# Designing a minibinder for a Natrinema DUF2283 protein

The target is a DUF2283 domain-containing protein from Natrinema.

Target sequence: MQYEYTLAIHDNETPFSRETFKADPEKITTESAEHGERVVVYDDGPEDILLEAFVPKGTVYTLRRED

Starting binder sequence: MKIEKEVKINLESGLVLLKLTLVEDGEKRLIAIYVEPLSMLPVKGVAYFRDKKGKLYRVDVDFEREGDDVYVDVVLSPVNQ

Co-folded model of the target and the binder:
């Protein structure tokens, strides 16, 4: 079941980006990468990517369900 | 079908953001948000996505820096079609 999420990426004291999208919470993953974190939202298949985000080490982000 | 890109730069914090939005049949869908430190440029990346009909596409992203300027090149290609 899909819900509405907000991904906010912060740059020091202000939001750098704030984006909303619909996703199934069971298909949202976070993965450590070489120099940061990757947030991946999958569709029906385990390799079908709807949205990919990358946030470097030291940058703060929040992922919040709105509904 | 096309890709819209948005680039934001903060020189004080040393970050660049790239937002990629797929435009398909007049509808827009966010497909990627990449944030990279300026100190890590140049950076190249590859992403894959499928259109509404299930056809696979490749997106090549190239972040380049020249002094305080950042250039982001985005190339969309179909895969094995």
């Amino acid at each position: 079941m899909q819900y509405e999420y907000t991904l906010a990426i912060h740059d020091n004291e202000t939001p750098f980006s704030r984006e909303t999208f619909k996703a199934d919470p069971e298909k949202i993953t976070t993965e450590s990468a070489e120099h940061g974190e990757r947030v991946v939202v999958y569709d029906d298949g385990p390799e079908d990517i709807l949205l990919e985000a990358f946030v470097p080490k030291g940058t703060v982000y929040t992922l919040r369900r709105e509904d | 079908m096309k890709i819209e890109k948005e680039v934001k730069i903060n020189l004080e914090s040393g970050l660049v953001l790239l937002k990629l939005t797929l435009v398909e049949d007049g509808e827009k869908r966010l497909i990627a948000i990449y944030v990279e430190p300026l100190s890590m440029l140049p950076v190249k990346g590859v992403a894959y996505f499928r259109d509404k009909k299930g056809k696979l596409y490749r997106v090549d992203v190239d972040f380049e820096r020249e002094g305080d300027d950042v250039y982001v090149d985005v190339v969309l290609s179909p895969v094995n079609q």

All structures and binding outcomes here are computational estimates, and none has been measured.

1. How does A32H+V35L stack up against the starting design on binding? It is predicted to fall far behind. Binder V35, on strand 3, makes a backbone hydrogen bond with target F54 and rests against target I9 and P56, while binder A32 just brushes target L51 and E52. The variant cannot be placed reliably on the target. Both side chains grow, so crowding along the paired strand is plausible, though either mutation could be responsible. The starting sequence remains the working design.

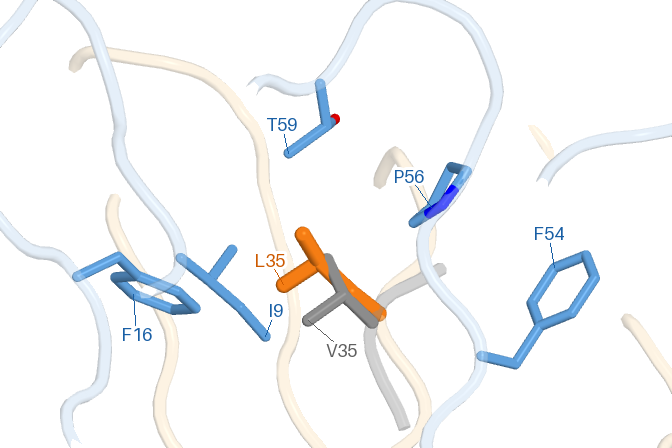
V35L near target I9, F54 and P56, with the old side chain in gray, the new one in orange and target residues in blue. Throughout, dashed lines are the polar contacts of just the one model drawn; the text follows the consensus of the predictions, so the two can differ.

2. Does E36R+A47H make the binder hold the target better? Yes, predicted binding goes up. Binder A47 only grazed target E52, whereas histidine reaches far enough to lie against it and form a hydrogen bond. Binder position 36 leans on target F54 as either glutamate or arginine. The new histidine contact is a tempting explanation, but the mutations are not tested separately. Both enter the working design.

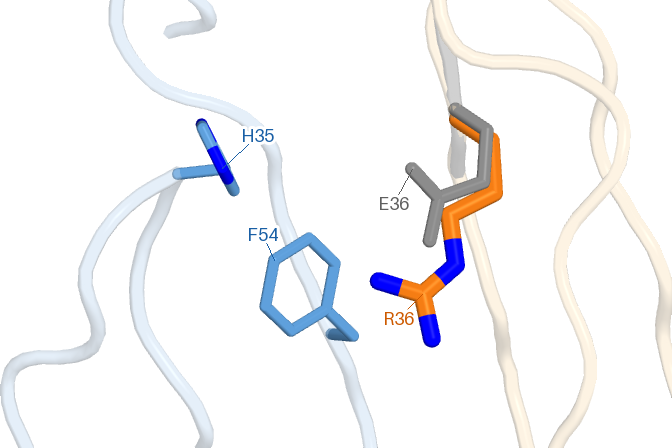
E36R beside target H35 and F54.

3. Is binding stronger or weaker with L30I+I31L? Weaker, by prediction. Binder position 30 still sits against target E19 and L51, and position 31 keeps its backbone hydrogen bond with target E52. Binder L15 even gains contact with target D11. The swaps change where each side chain branches, but the contacts do not explain the decline. The pair is dropped.

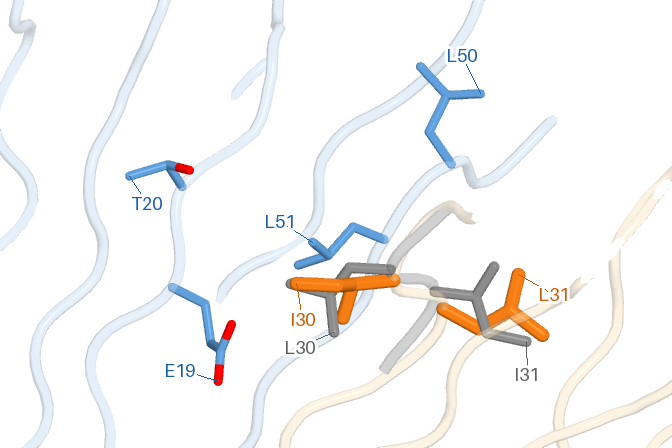
L30I+I31L with target E19, T20, L50 and L51.

4. Where does L30I+G45Q stand against the working design? Behind it in computed binding. Binder I30 again meets target E19 and L51, as leucine does, and position 45, on strand 4, has no lasting contact with the target before or after. L30I is common to this round and the last, which hints at a cost in this setting without proving one. The working design is unchanged.

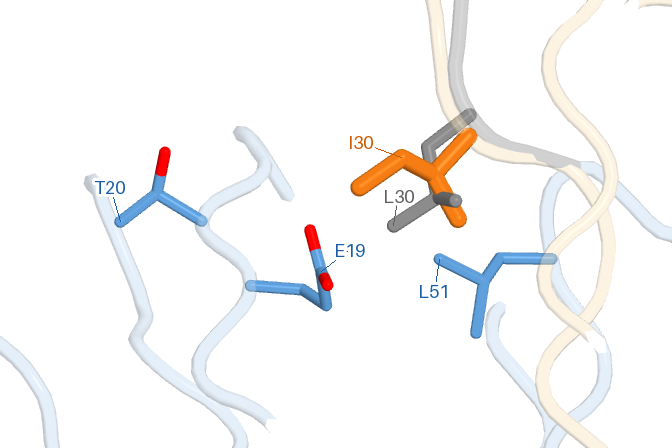
L30I next to target E19, T20 and L51.

5. Does L15D+A32Q improve binding? No, it is predicted to bind far worse. Binder L15, on strand 2, lies against the ring of target F16, and binder A32 lightly touches target L51 and E52. No dependable bound arrangement emerges for the variant. Putting a charge against an aromatic ring could be costly, as could enlarging position 32, and this round cannot separate the two. Neither is kept.

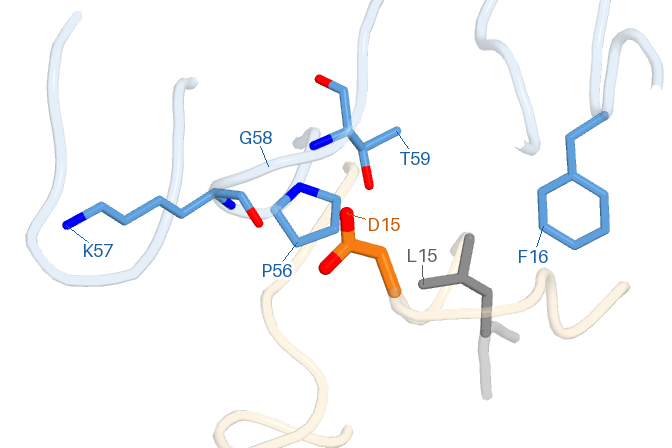
L15D laid onto the earlier design's pose, near target F16, P56 and T59.

6. Which word fits binding with I9S+L30I+P37L+G45Q, stronger or weaker? Stronger, according to the prediction. Binder S9 now grazes target F16, where I9 had no steady contact, and L37 takes over from proline against target P56. Binder I30 keeps the same partners, and Q45 stays out of contact. Elsewhere, binder L15 gains contact with target D11, and binder R29 hydrogen-bonds to the backbone of target L50. Since L30I+G45Q lost ground in round 4, the gain appears to need I9S, P37L or both. Removing proline might let the end of strand 3 settle differently. All four mutations are carried forward.

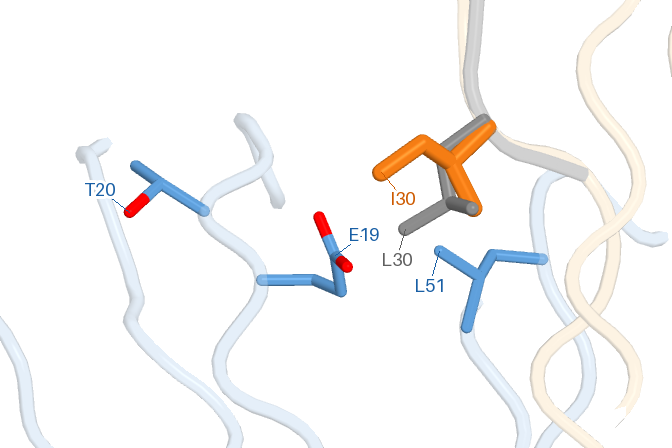
L30I among target E19, T20 and L51.

7. How does K8I+L17F+I30D+I31T compare with the working design? Its modelled binding is far poorer, and its position on the target is uncertain. Binder K8 and L17 had both pressed on target F16, with K8 also hydrogen-bonding to its backbone and L17 reaching target S17. Isoleucine's side chain cannot donate a hydrogen bond, and aspartate at binder position 30 would face the like charge of target E19. Binder I31 had paired with target E52 through the backbone. With several possible causes, none can be singled out, and the set is discarded.

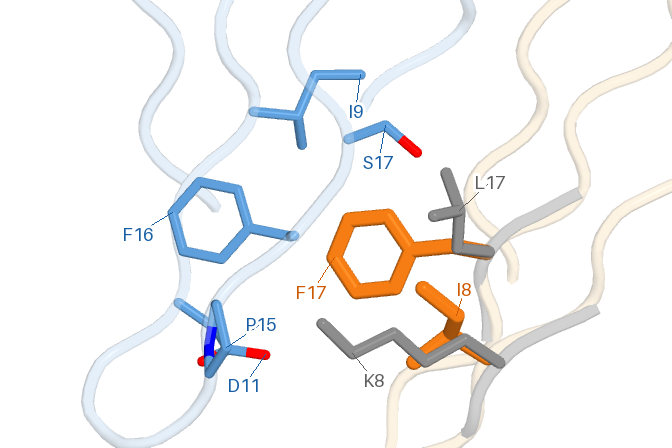
L17F+K8I with target I9, D11, F16 and S17.

8. Does K44E+Y71F help the binder grip the target? No, predicted binding stays about the same. Binder positions 44 and 71, on strands 4 and 6, make no sustained contact with the target in either version. That probably explains why reversing a charge and removing a hydroxyl matter so little. The working design keeps K44 and Y71.

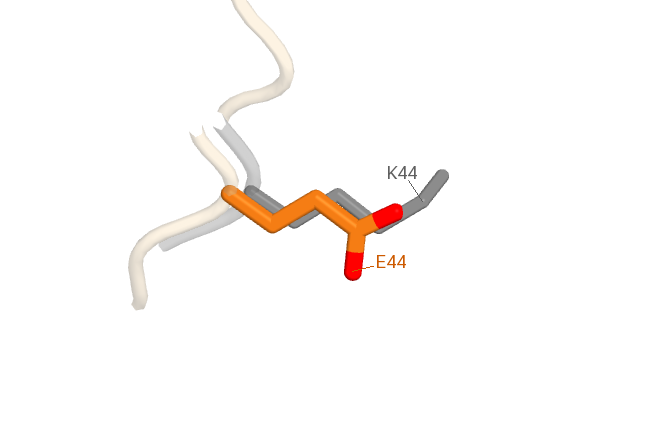
K44E, with no target residue close enough to be drawn.

9. Is the N10L+L17R+A32K+M40Y variant a stronger or weaker binder? Much weaker, as computed, with no trustworthy placement on the target. Binder N10 had hydrogen-bonded to target D11, which a leucine side chain cannot do. Long, charged residues replace binder L17, against target F16 and S17, and the small A32, beside target E52. A rigid ring replaces the flexible binder M40 against target H35. Any of these could disturb the fit, and none is retained.

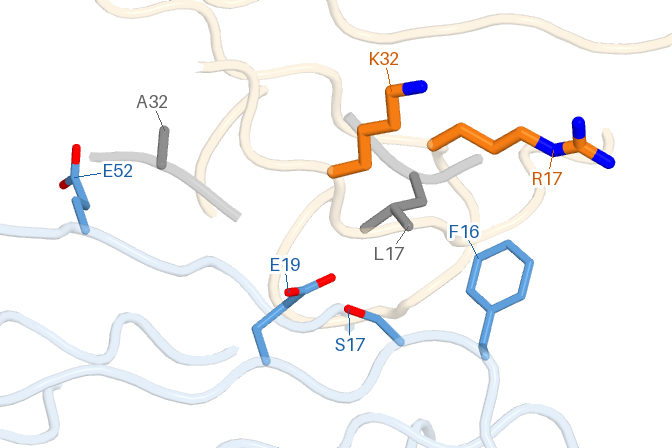
L17R+A32K laid onto the earlier design's pose, with target F16, S17, E19 and E52.

10. How does K19Y+F49L fare against the working design? It trails badly in predicted binding. Binder K19 lies along target E19 and forms a salt bridge with it, while binder F49 only skims target I49. The variant has no convincing bound structure. Neutral tyrosine cannot replace the charge pairing, which is a likely cost, although F49L may also matter through the binder's own packing. Both are left behind.

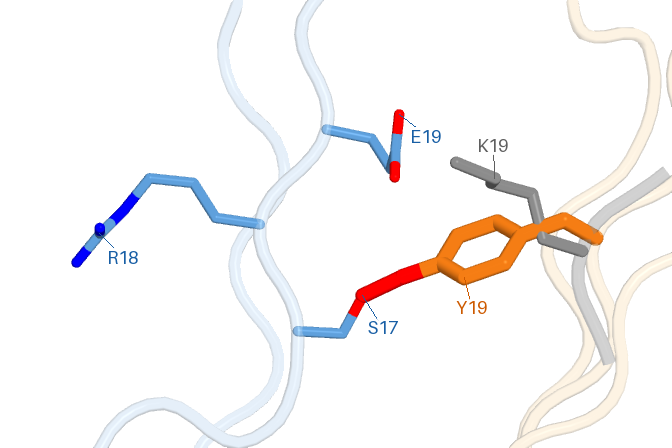
K19Y alongside target S17, R18 and E19.

11. Does I30T+R36Q make for better binding? No, the prediction is roughly level. Binder T30 adds a hydrogen bond to target E19 but gives up contact with target L51, which binder I33 picks up. Binder K19 stops lying against target E19, though their salt bridge remains, and binder Q36 rests on target F54 as arginine did. The gains and losses may simply cancel. The working design stays as it is.

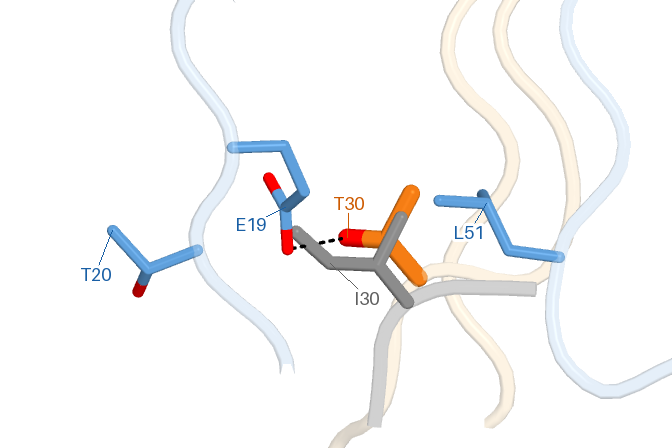
I30T with target E19, T20 and L51.

12. Does L15Y+I33H leave binding stronger or weaker? Far weaker, in the prediction. Binder I33 sits in the middle of the paired strand, its backbone bonded to target E52 and F54 and its side chain against target L7 and E19. Binder L15 touches target D11 and F16. The variant finds no reliable docking position. A polar ring may suit position 33 poorly, but the bulkier residue at 15 could contribute. Neither mutation goes forward.

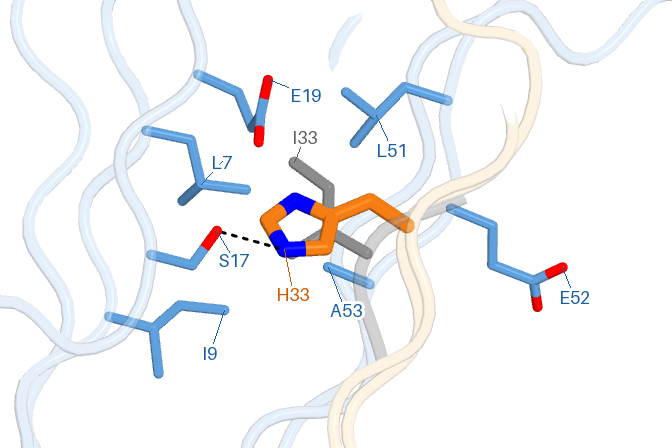
I33H near target L7, I9, E19 and E52.

13. Where does L15Y+K19N+R29H+I33Y land relative to the working design? Far behind in computed binding, again without a credible complex. Besides putting rings at binder positions 15 and 33, it removes the charge that paired with target E19 and shortens the residue that reached the backbone of target L50. The result echoes rounds 10 and 12 without isolating a cause, and the working design stands.

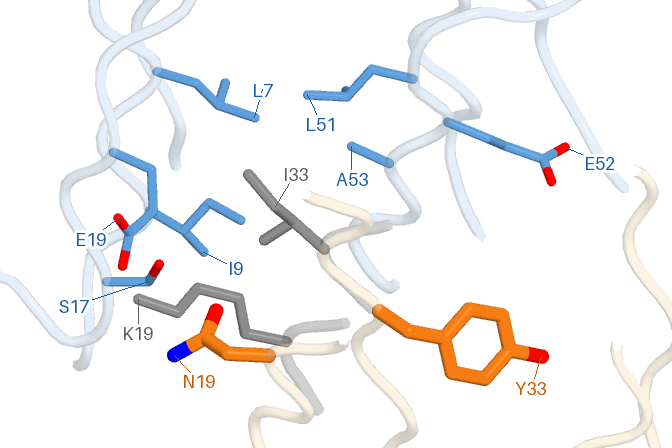
I33Y+K19N laid onto the earlier design's pose, near target L7, S17, E19 and E52.

14. Does Y34R+M40Q tighten binding? No, it is expected to bind much worse. Binder Y34 had rested on target E52 and hydrogen-bonded to it, and arginine forms a salt bridge there instead. However, binder H47 loses its hold on that glutamate, binder R29 loses its bond to target L50, and Q40 lacks methionine's contact with target H35. The new salt bridge apparently cannot repay these losses, so the pair is set aside.

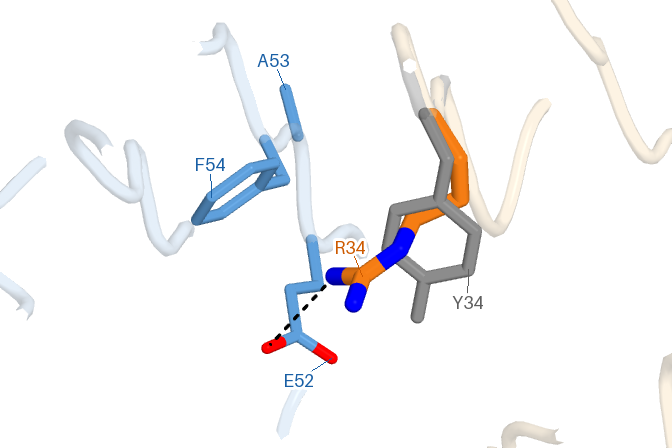
Y34R beside target E52, A53 and F54.

15. Stronger or weaker: which describes L15R+A32R? Its predicted binding is far weaker, and no bound position is well supported. Bulky, charged arginines replace binder L15, against target D11 and F16, and binder A32, at the edge of target E52. Those acidic neighbours might seem inviting, but opposite charges help only if the side chains fit. Each variant enlarging position 32 has fared very poorly, suggesting limited room, though always alongside other mutations. Neither arginine is adopted.

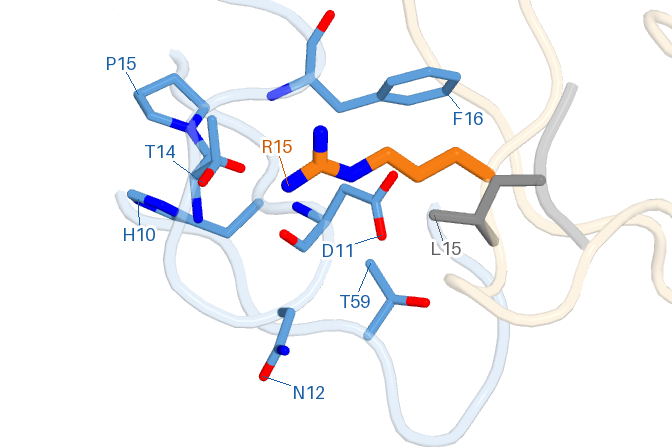
L15R laid onto the earlier design's pose, near target D11, F16 and T59.

16. How does L15H+I31V measure up to the working design? It falls short in modelled binding. Binder H15 stays against target F16 and adds a hydrogen bond to target T59, but loses leucine's contact with target D11. Binder V31 preserves the backbone bond with target E52. The new polar contact may be a poor trade for leucine's fit, although the smaller valine could also cost something. The working design keeps L15 and I31.

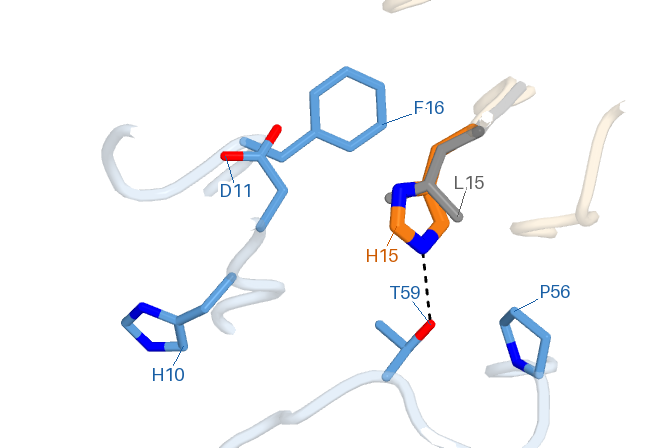
L15H with target D11, F16, P56 and T59.

17. Does L15Y+Y48R bind the target better? No, predicted binding goes down. Binder Y15 touches target D11 but no longer F16, and binder K8 loses its hydrogen bond to the backbone of target F16. Binder position 48 only brushes target I49 either way. A loosened hold around target F16 is the likelier explanation, and neither mutation is kept. Because a complex is still modelled here, L15Y alone probably does not account for rounds 12 and 13.

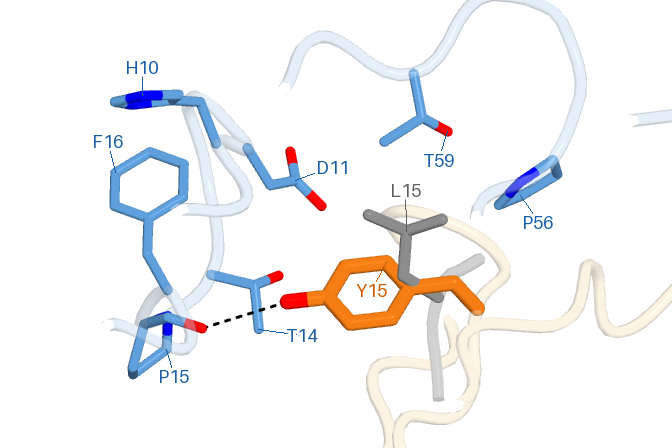
L15Y near target D11, P15, F16 and T59.

18. Is binding stronger or weaker after M40E+H47R+R50Y+Y57W? Weaker, as predicted. Binder R47 leaves target E52 to form salt bridges with target D43 and D48, also lying against target I49 and bonding to its backbone. Binder E40 loses target H35, Y50 loses arginine's salt bridge to target D48, and position 57 remains out of contact. The whole binder shifts: its N10 and L15 gain target F16 and P56, while its L15, R29 and I30 lose target D11, L50 and L51, respectively. Binder E6 also approaches the like charge of target E19. The rearrangement seems to cost more than it gains, and the mutations are dropped.

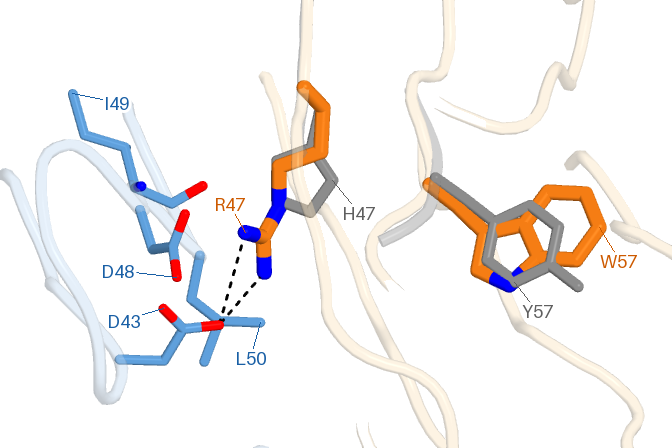
H47R+Y57W with target D43, D48, I49 and L50, the old binder laid onto the new pose.

The best design overall comes from round 6. It carries I9S+L30I+E36R+P37L+G45Q+A47H and is predicted to bind better than the start, with a confidently modelled interface.

Final binder sequence: MKIEKEVKSNLESGLVLLKLTLVEDGEKRIIAIYVRLLSMLPVKQVHYFRDKKGKLYRVDVDFEREGDDVYVDVVLSPVNQ

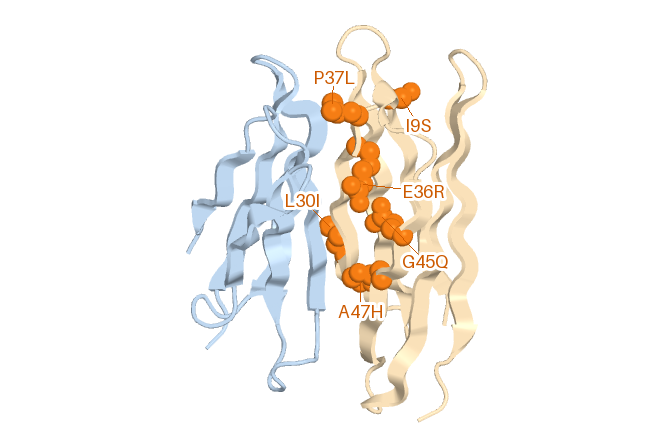
The whole final complex, with the target in pale blue, the binder in pale orange and side chains that differ from the start as orange spheres.

What does this target want from a binder? The predictions favor a strand that pairs with target E52 and F54 through the backbone of binder positions 31, 33 and 35. Along it, they favor a small alanine at 32 and branched hydrophobic residues at 33 and 35, facing target L7, I9 and P56. Nearby, binder L15 and L17 supply aliphatic side chains against target F16, K8 bonds to that residue's backbone, and the polar N10 and S13 bond to target D11.

Around this core, the favored design sets the positive binder residues K19 and R50 against target E19 and D48. Binder Y34 and H47 offer hydrogen-bonding rings to target E52, R29 reaches the backbone of target L50, and the hydrophobic L37 and M40 rest on target P56 and H35. Binder positions 30 and 36 appear to tolerate neutral polar residues, at least together.

Since the mutations came in groups, these preferences are inferences. The predictions argue against bulk at binder position 32, rings at 33, charged or aromatic residues at 15 and 17, and giving up K19 or M40. They also disfavor adding a salt bridge at the expense of the contacts already surrounding it.